# Antibody Fv designs against the restriction enzyme NspV

The binder covered a surface of the type II restriction enzyme NspV made up of helices near the N-terminus, the loop between them and a neighbouring strand. All structures and outcomes here came from a structure prediction model, and binding was never measured.

Target: TILTIEALRTEAAIFSAAESIHPEPLLYGVTDGKAVGTYIEQKFRLYLKEHYEFVQGNSASGIDFPGLLVDVKVTSIRQPQSSCPFKSARQKIFGLGYSLLIFVYDKIDNSTNRTATLNILHTIYVSAERTADFQMTRGIRNILANEGNKDDLIAFMSDRNLPVDEIEAGNVADEILRNPPMQGFLTISNALQWRLQYGRVIERAGQEDGILTVYRNNP

Starting design: VH: QVQLVESGGGVVQPGRSLRLSCTASGFTFDDYAMHWVRQAPAKGLEWVAVIWYDGSNKYYADSVKGRFTFSRDNSQDTLYLQLNSLRPEDTAVYYCARHPLYSGSKYGAFDIWGQGTMVTVSS VL: AIRMTQSPSSFSASTGDRVTITCRASQDISSYVAWYQQKSGKAPKFLIYAASTLQSGVPSRFSGSGSGTDFTLTINSLQSEDFATYYCQQYYSTPYTFGQGTRVEIT

Folding the sequences together gives this model.
């Protein structure tokens, strides 16, 4: 069966529920969040391969499901963040260029039994247009709502230290005027890689178009 | 065809070392955690160690902890088990085994085994 | 470590017999039990996982049952190729542990 985004979301919910209750003895004593994340990403891909056909990601594509333009992120509820490759400053305004499927876990070790459970508390799908930076898009949308011009946009981008030169800033401003961005819901920090913070999408899941609750561990 | 082939066994004196290898073929090696399981002559099976798919984490049985070291080379689809400070009770056939990491209900222990390599530790 | 205790240690049987092997865990391990068949000089062969689910390609005469601490492997109508040693194994926690084995011998 060919994997679709709808099937991906359905299967992610099933996977999240199953993963939340079964023991993970190989995760006992593991404190490295990157290691936990990679382990779960691998397990989820293998789970899908049993019934679905899809293009798998590699280092060149930089995302897990390039045929669907979806990347999987696995993060702890205690500090829900991750990184991704910097491709362009435009990503803070227009989005990453792909959607996110985010598994948010709380890992519980049982020292008596020497095993662990990886409780998936939230699984969230964020459409590509919602992956832009919250403060950057909010400011830009406010400028546009008050009939600001190209110079106003360039000044705002400079004031917020968007990493662009004068020529690129002008091009981005022209693009904003032609195609106003949607409100983004990530917090994206400037760094060698983007630091993506997910607190807002966890809070707003199910309350915003394009920020979908796929799974929630409901008590 | 999915296959695991162990090598490196032999006869050694107590206190000496051996290095076992296990070569995989027919599947995507770096998708799987891998194990060593041993069997003393005319005895049952004993789990020895597990290594994560990327080699980043390892767990050992108490009987070998501190003496054995498990590693993998994913570029060559090969597992290694370094056996140091060998004792007569380490005498066994050593099997490598594949850990299926699919769904919880299909999460079995060891679905593919090699044919084993014999280690004999005697004075 | 979780101890797995098999009984009996050996069993004599004829072709066509129904054979039952039991395995007891020293603590509740839910259904995280696998069963293996091993013939002399050969590697173990994976038969059953999750206490009761047959691995693909395993004949339907094999079945598993149990949950918690008590588990059973049943061979319904024993065939000549089934004379072997059988092992249970828990995969609930590390260290993973096996039962001591049950040898099914021809009468």
């Amino acid at each position: 069966t060919i994997l679709t985004i709808e099937a991906l979301r359905t299967e992610a919910a099933i996977f999240s529920a199953a993963e939340s209750i079964h023991p993970e003895p190989l995760l006992y004593g593991v404190t490295d969040g990157k290691a936990v994340g990679t382990y779960i990403e691998q397990k989820f891909r293998l789970y899908l391969k049993e019934h679905y056909e899809f293009v798998q990601g590699n280092s060149a594509s930089g995302i897990d499901f390039p045929g669907l333009l979806v990347d999987v992120k696995v993060t702890s509820i205690r500090q829900p963040q991750s990184s991704c490759p910097f491709k362009s400053a435009r990503q803070k305004i227009f989005g990453l260029g792909y959607s996110l499927l985010i598994f948010v876990y709380d890992k519980i070790d049982n020292s008596t039994n020497r095993t662990a459970t990886l409780n998936i508390l939230h699984t969230i799908y964020v459409s590509a247009e919602r992956t832009a930076d919250f403060q950057m898009t909010r400011g830009i949308r406010n400028i546009l709502a008050n009939e600001g011009n190209k110079d106003d946009l360039i000044a705002f981008m400079s004031d917020r230290n968007l990493p662009v030169d004068e020529i690129e800033a002008g091009n981005v401003a022209d693009e904003i005027l032609r195609n106003p961005p949607m409100q983004g819901f990530l917090t994206i920090s400037n760094a060698l890689q983007w630091r993506l913070q997910y607190g807002r999408v966890i809070e707003r899941a199910g309350q915003e178009d394009g920020i979908l609750t796929v799974y929630r561990n409901n008590p | 065809q999915v296959q695991l082939v162990e090598s490196g066994g032999g006869v050694v004196q107590p206190g000496r070392s051996l290095r076992l290898s296990c070569t995989a073929s027919g599947f995507t090696f770096d998708d799987y955690a891998m194990h060593w399981v041993r069997q003393a002559p005319a005895k049952g099976l004993e789990w020895v160690a597990v290594i994560w798919y990327d080699g980043s984490n390892k767990y050992y049985a108490d009987s070998v902890k501190g003496r054995f070291t498990f590693s993998r080379d994913n570029s060559q689809d090969t597992l290694y088990l370094q056996l140091n400070s060998l004792r007569p009770e380490d005498t066994a056939v050593y099997y490598c085994a594949r850990h299926p990491l699919y769904s919880g209900s299909k999460y079995g222990a060891f679905d593919i085994w090699g044919q084993g390599t014999m280690v004999t530790v005697s004075s | 470590a979780i101890r797995m205790t098999q009984s009996p240690s050996s069993f004599s049987a004829s072709t066509g017999d129904r054979v039952t092997i039991t395995c007891r865990a020293s603590q509740d391990i839910s259904s995280y039990v696998a069963w293996y068949q091993q013939k002399s000089g050969k590697a173990p062969k994976f038969l059953i996982y999750a206490a009761s689910t047959l691995q693909s390609g395993v004949p339907s005469r094999f079945s598993g049952s149990g949950s918690g601490t008590d588990f059973t492997l049943t061979i319904n109508s024993l065939q000549s190729e089934d004379f072997a040693t059988y092992y249970c194994q828990q995969y609930y926690s590390t260290p993973y542990t096996f039962g001591q084995g049950t040898r099914v011998e021809i009468t």

H: and L: mark the binder's heavy and light chains, each numbered sequentially, and residues without a prefix belong to the target. Each design was made from, and compared with, the best so far, called the working design.

1. H:V50I in CDR-H2 and H:L101W in CDR-H3 came out far behind in the prediction. H:V50 had rested against L26, and H:L101 had grazed Y39, K43 and L46. The larger side chains may have crowded the interface, but the model could not place the binder reliably.

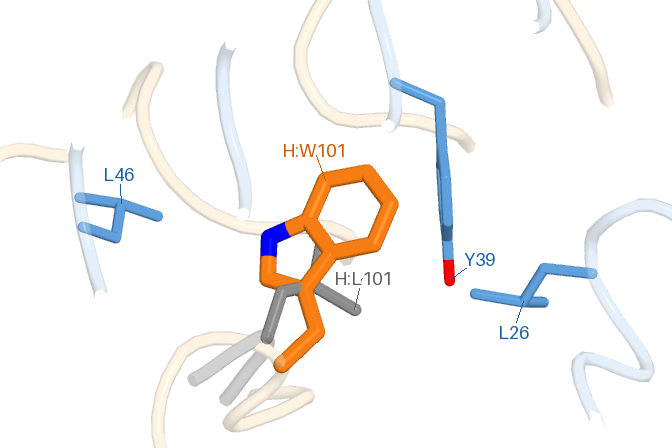
H:L101W near L26, Y39 and L46, with the old side chain gray, the new one orange and target residues blue. These views use one predicted model apiece and draw its polar contacts as dashes; only those that persist from model to model count as bonds in the text.

2. H:D30S in CDR-H1 and H:N57I in CDR-H2 were predicted to improve binding, and both entered the working design. H:S30 kept the backbone hydrogen bond to Q42. Isoleucine packed against V30, which asparagine had only brushed, making this hydrophobic pairing a plausible source of the gain.

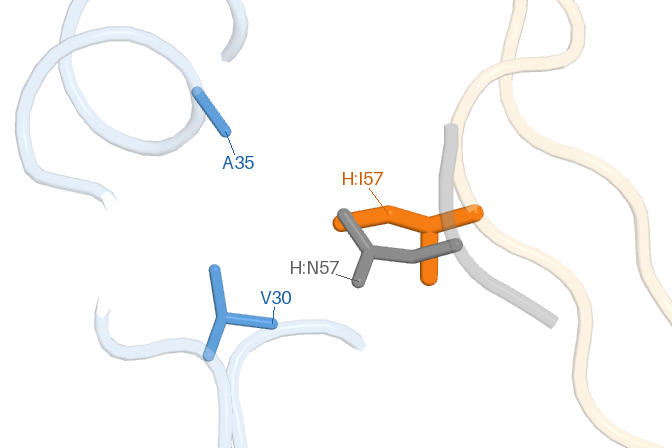
H:N57I beside V30 and A35.

3. The reversion H:I57N, paired with H:L101W, probably reduced predicted binding, and neither was kept. The V30 contact faded, and tryptophan lay against Y39, whereas leucine had met E50. Elsewhere, H:Y53 left T38, and H:S103 left F15 and Y47.

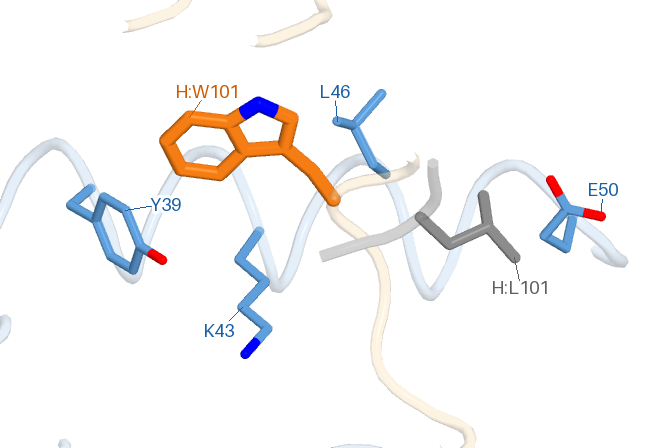
H:L101W among Y39, K43, L46 and E50.

4. H:I57N with L:Y96W in CDR-L3 scored above the working design and replaced it. Tyrosine had touched only P25, while tryptophan covered P25 and L26, and L:T94 also reached P25. Wider coverage of this nonpolar stretch of loop apparently outweighed losing the isoleucine against V30.

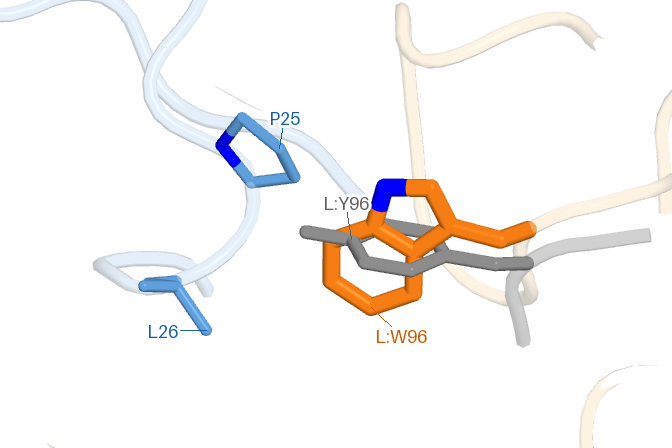
L:Y96W beside P25 and L26.

5. With H:L101M and L:W96Y, predicted binding was reduced. Methionine added Y39 to leucine's contact with L46, but L:Y96 fell short of L26 and L:T94 left P25. The losses along the loop may have mattered more.

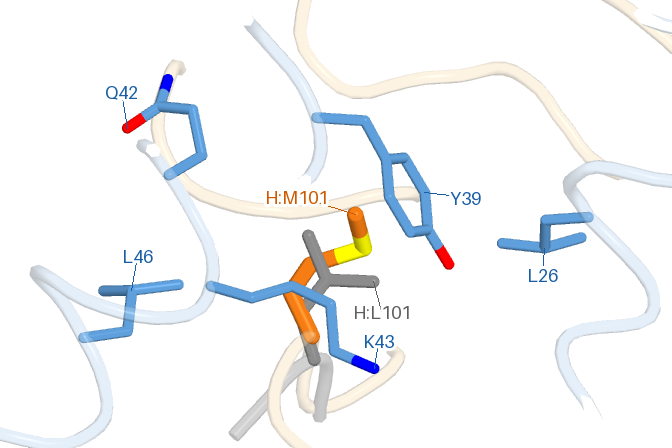
H:L101M with L26, Y39, Q42, K43 and L46.

6. H:K106Y in CDR-H3 and L:W96Y scored far below the working design. H:K106 had lacked a lasting partner, while L:W96 had covered P25 and L26. The new complex was too uncertain for its contacts to explain the drop.

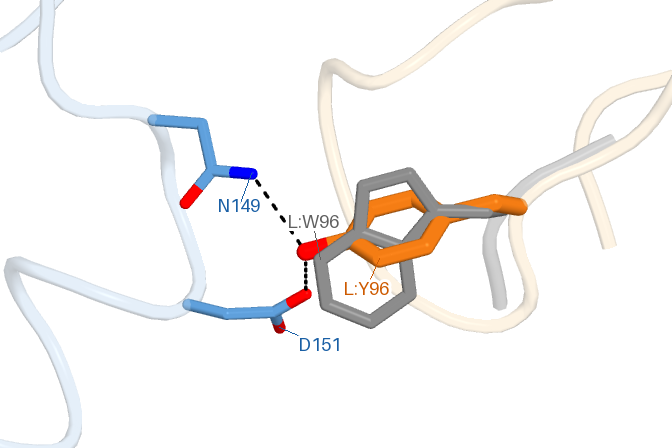
L:W96Y with N149 and D151, the earlier binder superimposed on the new pose.

7. H:A33W in CDR-H1 and L:W96Y were predicted to impair binding. Alanine had scarcely reached L26, whereas H:W33 met L26, Y39 and Q42. However, H:W52 lost its packing and hydrogen bond with L26, and H:Y53 shifted from Y39 to T38, suggesting that the large ring displaced its neighbours. L:Y96 also gave up L26, so the cause was not isolated.

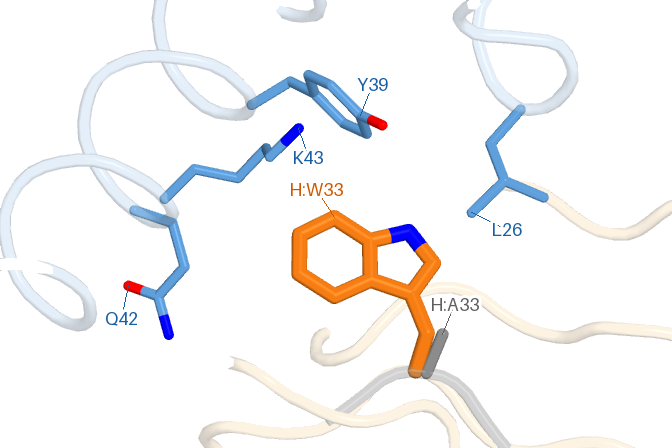
H:A33W with L26, Y39, Q42 and K43.

8. Combining H:G108P in CDR-H3 with L:W96Y greatly reduced predicted binding. The glycine had held no stable contact, but proline restricts the backbone and might have distorted the loop, compounding the removal of tryptophan from P25 and L26. No reliable pose emerged to test this.

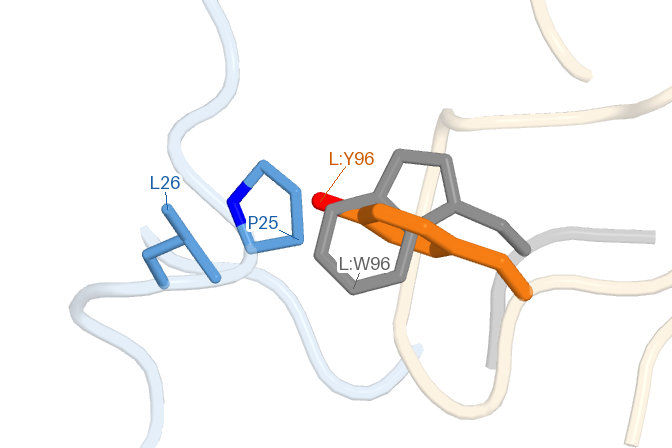
L:W96Y beside P25 and L26.

9. H:N57T and L:W96Y came out behind in the prediction, so the working design remained design 4. Threonine gained only a glancing contact with V30, and L:Y96 again missed L26. H:Y107 also lost its hydrogen bond and packing with E24, although H:S103 reached F15.

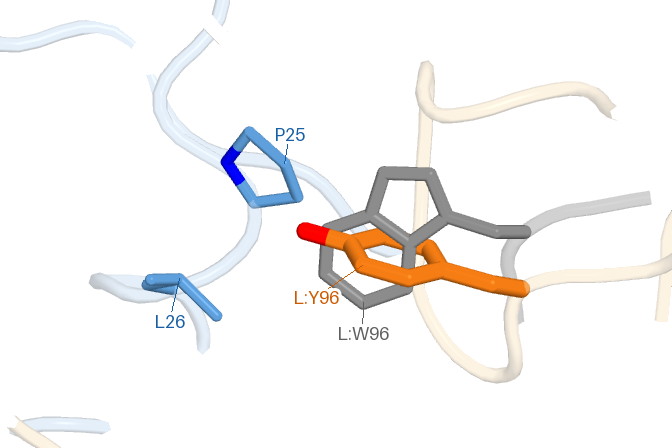
L:W96Y with P25 and L26.

10. H:A33F, H:N57I, H:S103L, L:S30R and L:W96F together improved predicted binding, and all were carried forward. In CDR-H3, leucine replaced an unengaged serine and covered a hydrophobic patch formed by F15, A18 and Y47. In CDR-L1, arginine made a new hydrogen bond to the I21 backbone. H:F33 lay against L26 and Y39, H:I57 regained V30, and L:F96 kept P25 and L26. The added nonpolar packing probably outweighed H:W52 slipping off L26 and V30, though no single mutation could be credited.

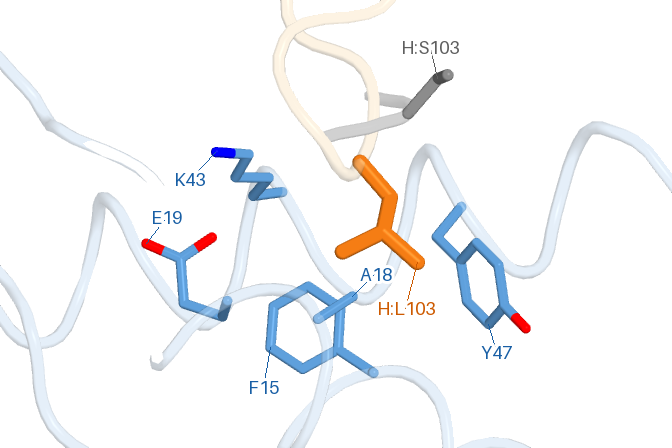
H:S103L with F15, A18, E19, K43 and Y47.

11. The CDR-H3 mutations H:H99R and H:L103M were expected to hurt binding. Arginine traded histidine's packing against L26 for a salt bridge with E24, and methionine did not hold the F15, A18 and Y47 patch. Light-chain hydrogen bonds to R114 and T115 also disappeared. The charge pair seemingly could not repay these losses.

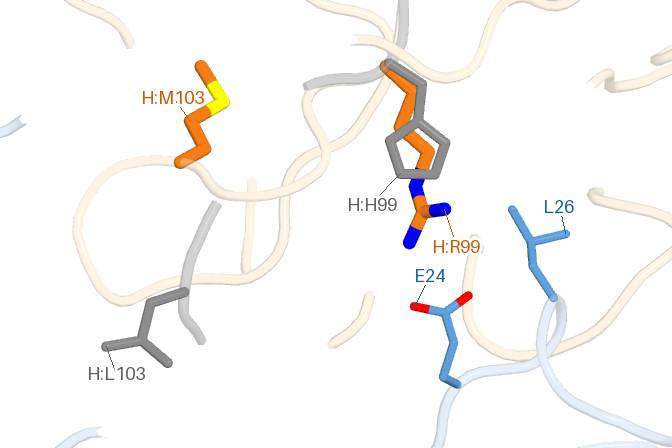
H:L103M and H:H99R with E24 and L26, the earlier binder superimposed on the new pose.

12. H:Y102R, H:L103M, H:S105P and H:K106D, all in CDR-H3, came out ahead in the prediction and gave the next working design. Arginine turned packing against E50 into a salt bridge, and proline met H22, which serine had not engaged. H:D106, like the lysine, had no steady partner. Hydrogen bonds formed from the H:G104 backbone to E19 and from L:Y32 to the P23 backbone. Methionine held the hydrophobic patch here, so its detachment in design 11 probably depended on the surrounding residues.

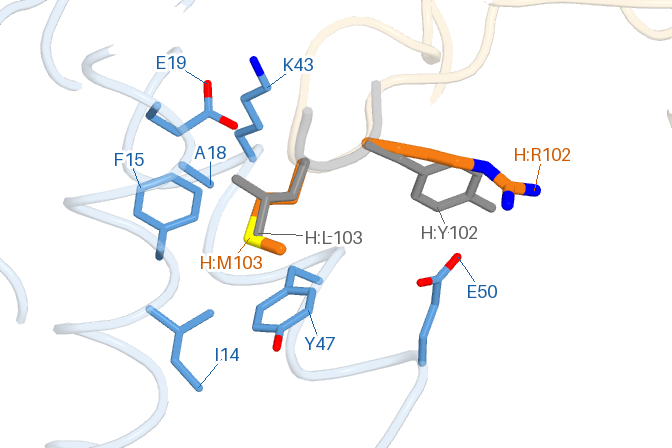
H:L103M and H:Y102R with I14, F15, A18, E19, K43, Y47 and E50.

13. H:Y107R in CDR-H3 and L:Y92M in CDR-L3 scored below the working design. Neither residue at H:107 engaged the target consistently. Methionine kept P23 and N113 but missed T115, perhaps for want of the ring's breadth. H:Y53 also lost its hold on T38, Y39 and Q42.

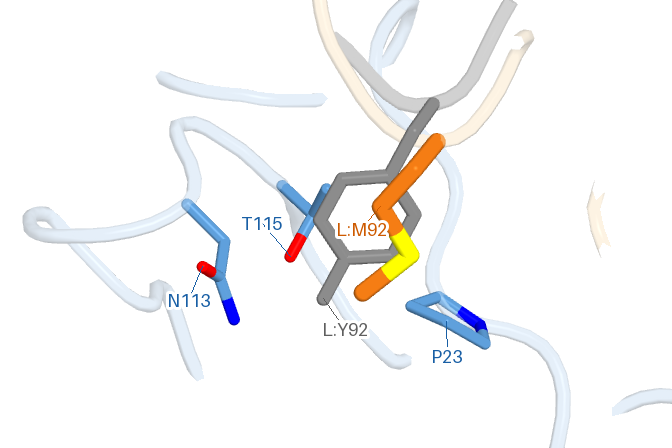
L:Y92M with P23, N113 and T115.

14. The reversions H:M103L and H:D106K left predicted binding essentially unchanged and were not adopted. Leucine covered the same patch and also touched E19, while H:106 stayed unengaged. The hydrogen bonds gained in design 12 vanished, but L:Y92 regained its bond to T115. This suggested that the earlier gain owed more to H:R102, H:P105 or both.

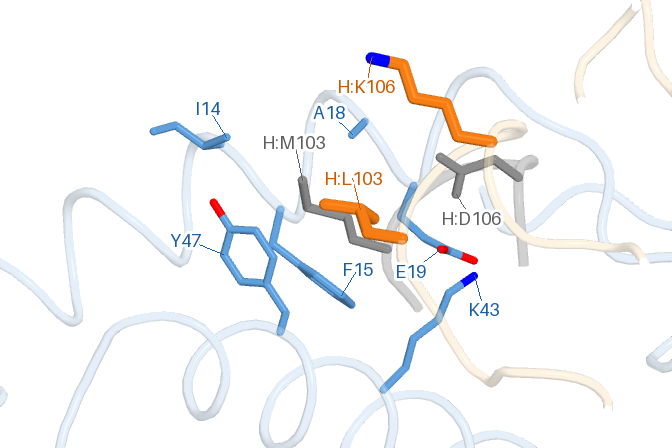
H:M103L and H:D106K with I14, F15, A18, E19, K43 and Y47.

15. L:Y32Q, alone in CDR-L1, was predicted to impair binding. Tyrosine had lain against P23 and hydrogen-bonded to H22 and the P23 backbone, whereas glutamine merely skimmed P23. The site appeared to favor a ring that could both cover the proline and position a polar group. H:D106 also came close to the like-charged E24.

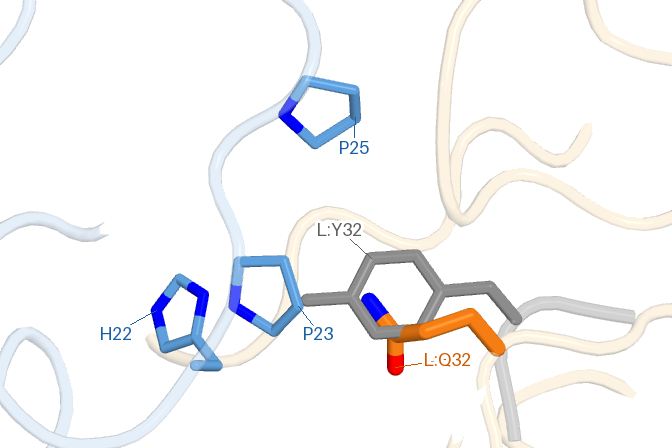
L:Y32Q with H22, P23 and P25.

16. H:D106K, L:A50Y in CDR-L2 and L:T94V in CDR-L3 scored about level with the working design, which was retained. H:106 and L:50 had no lasting contact before or after. Valine exchanged threonine's hydrogen bonds with R114 for packing against P25. L:Y32 lost its hydrogen bonds while H:V50 and H:W52 regained L26, so the changes may have cancelled out.

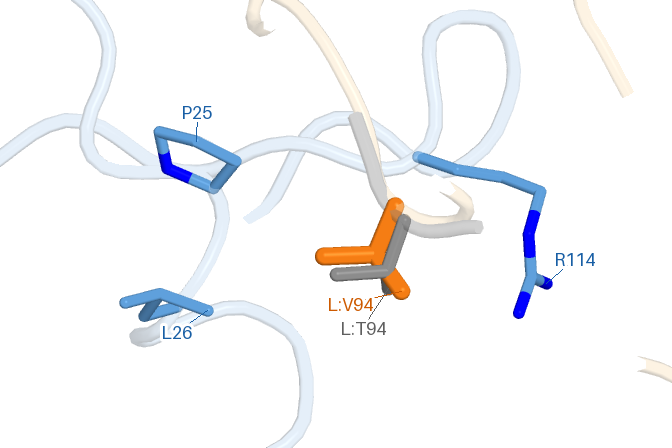
L:T94V with P25, L26 and R114.

17. H:P105L and H:D106K were expected to hurt binding slightly. Leucine only grazed H22, where proline had sat closely, and lysine made faint contact with P25 and L26. Proline's compact, rigid ring may have suited this part of CDR-H3 better.

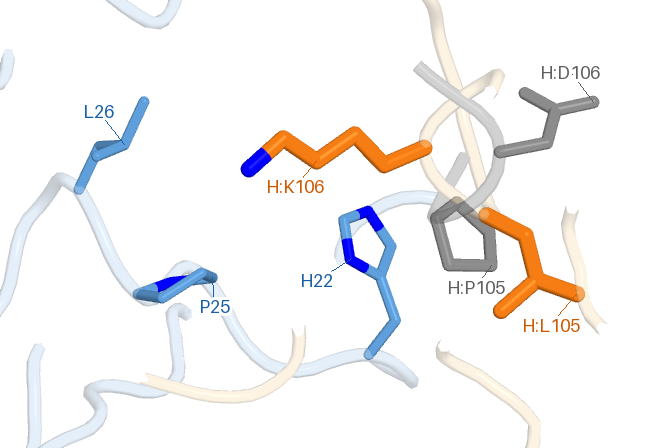
H:D106K and H:P105L with H22, P25 and L26.

Design 12 was the best overall, far ahead of the start in the prediction and with a confidently modelled interface. It carried H:D30S, H:A33F, H:N57I, H:Y102R, H:S103M, H:S105P, H:K106D, L:S30R and L:Y96F.

Final design: VH: QVQLVESGGGVVQPGRSLRLSCTASGFTFSDYFMHWVRQAPAKGLEWVAVIWYDGSIKYYADSVKGRFTFSRDNSQDTLYLQLNSLRPEDTAVYYCARHPLRMGPDYGAFDIWGQGTMVTVSS VL: AIRMTQSPSSFSASTGDRVTITCRASQDIRSYVAWYQQKSGKAPKFLIYAASTLQSGVPSRFSGSGSGTDFTLTINSLQSEDFATYYCQQYYSTPFTFGQGTRVEIT

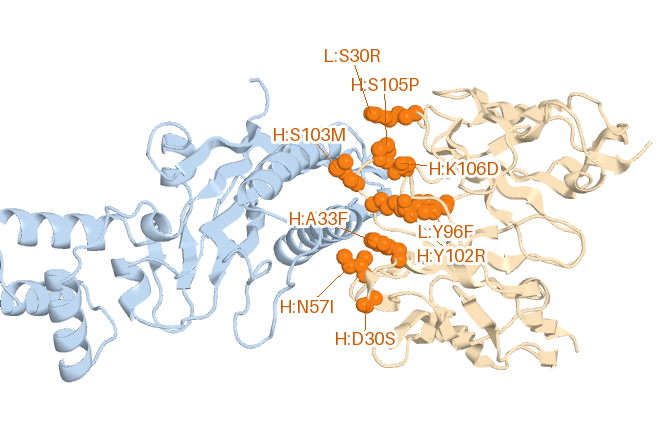
The final complex, with the target pale blue, the binder pale orange and side chains that differ from the start as orange spheres.

The predictions favored nonpolar coverage of the target's loop and helices: phenylalanine or tryptophan at L:96 against P25, phenylalanine at H:33 against L26 and Y39, isoleucine at H:57 against V30, and leucine or methionine at H:103 against F15, A18 and Y47. H:W52, H:Y53, H:Y59 and H:L101 completed this core, with H:P105 against H22 and the tyrosines L:Y32 and L:Y92 around P23.

At the rim, the favored design paired H:D31 with R45 and K49, and H:R102 with E50. It also made hydrogen bonds from L:R30 to I21 and from L:Q27, L:S93 and L:T94 to the N113–R114 segment. H:106 tolerated either charge.

The clearest change to avoid was glutamine in place of L:Y32. Designs with tryptophan at H:33 or H:101, arginine at H:99, methionine at L:92 or a return to tyrosine at L:96 also fell behind, and those with H:V50I, H:K106Y or H:G108P fell far behind, although each of these was tested only alongside another mutation.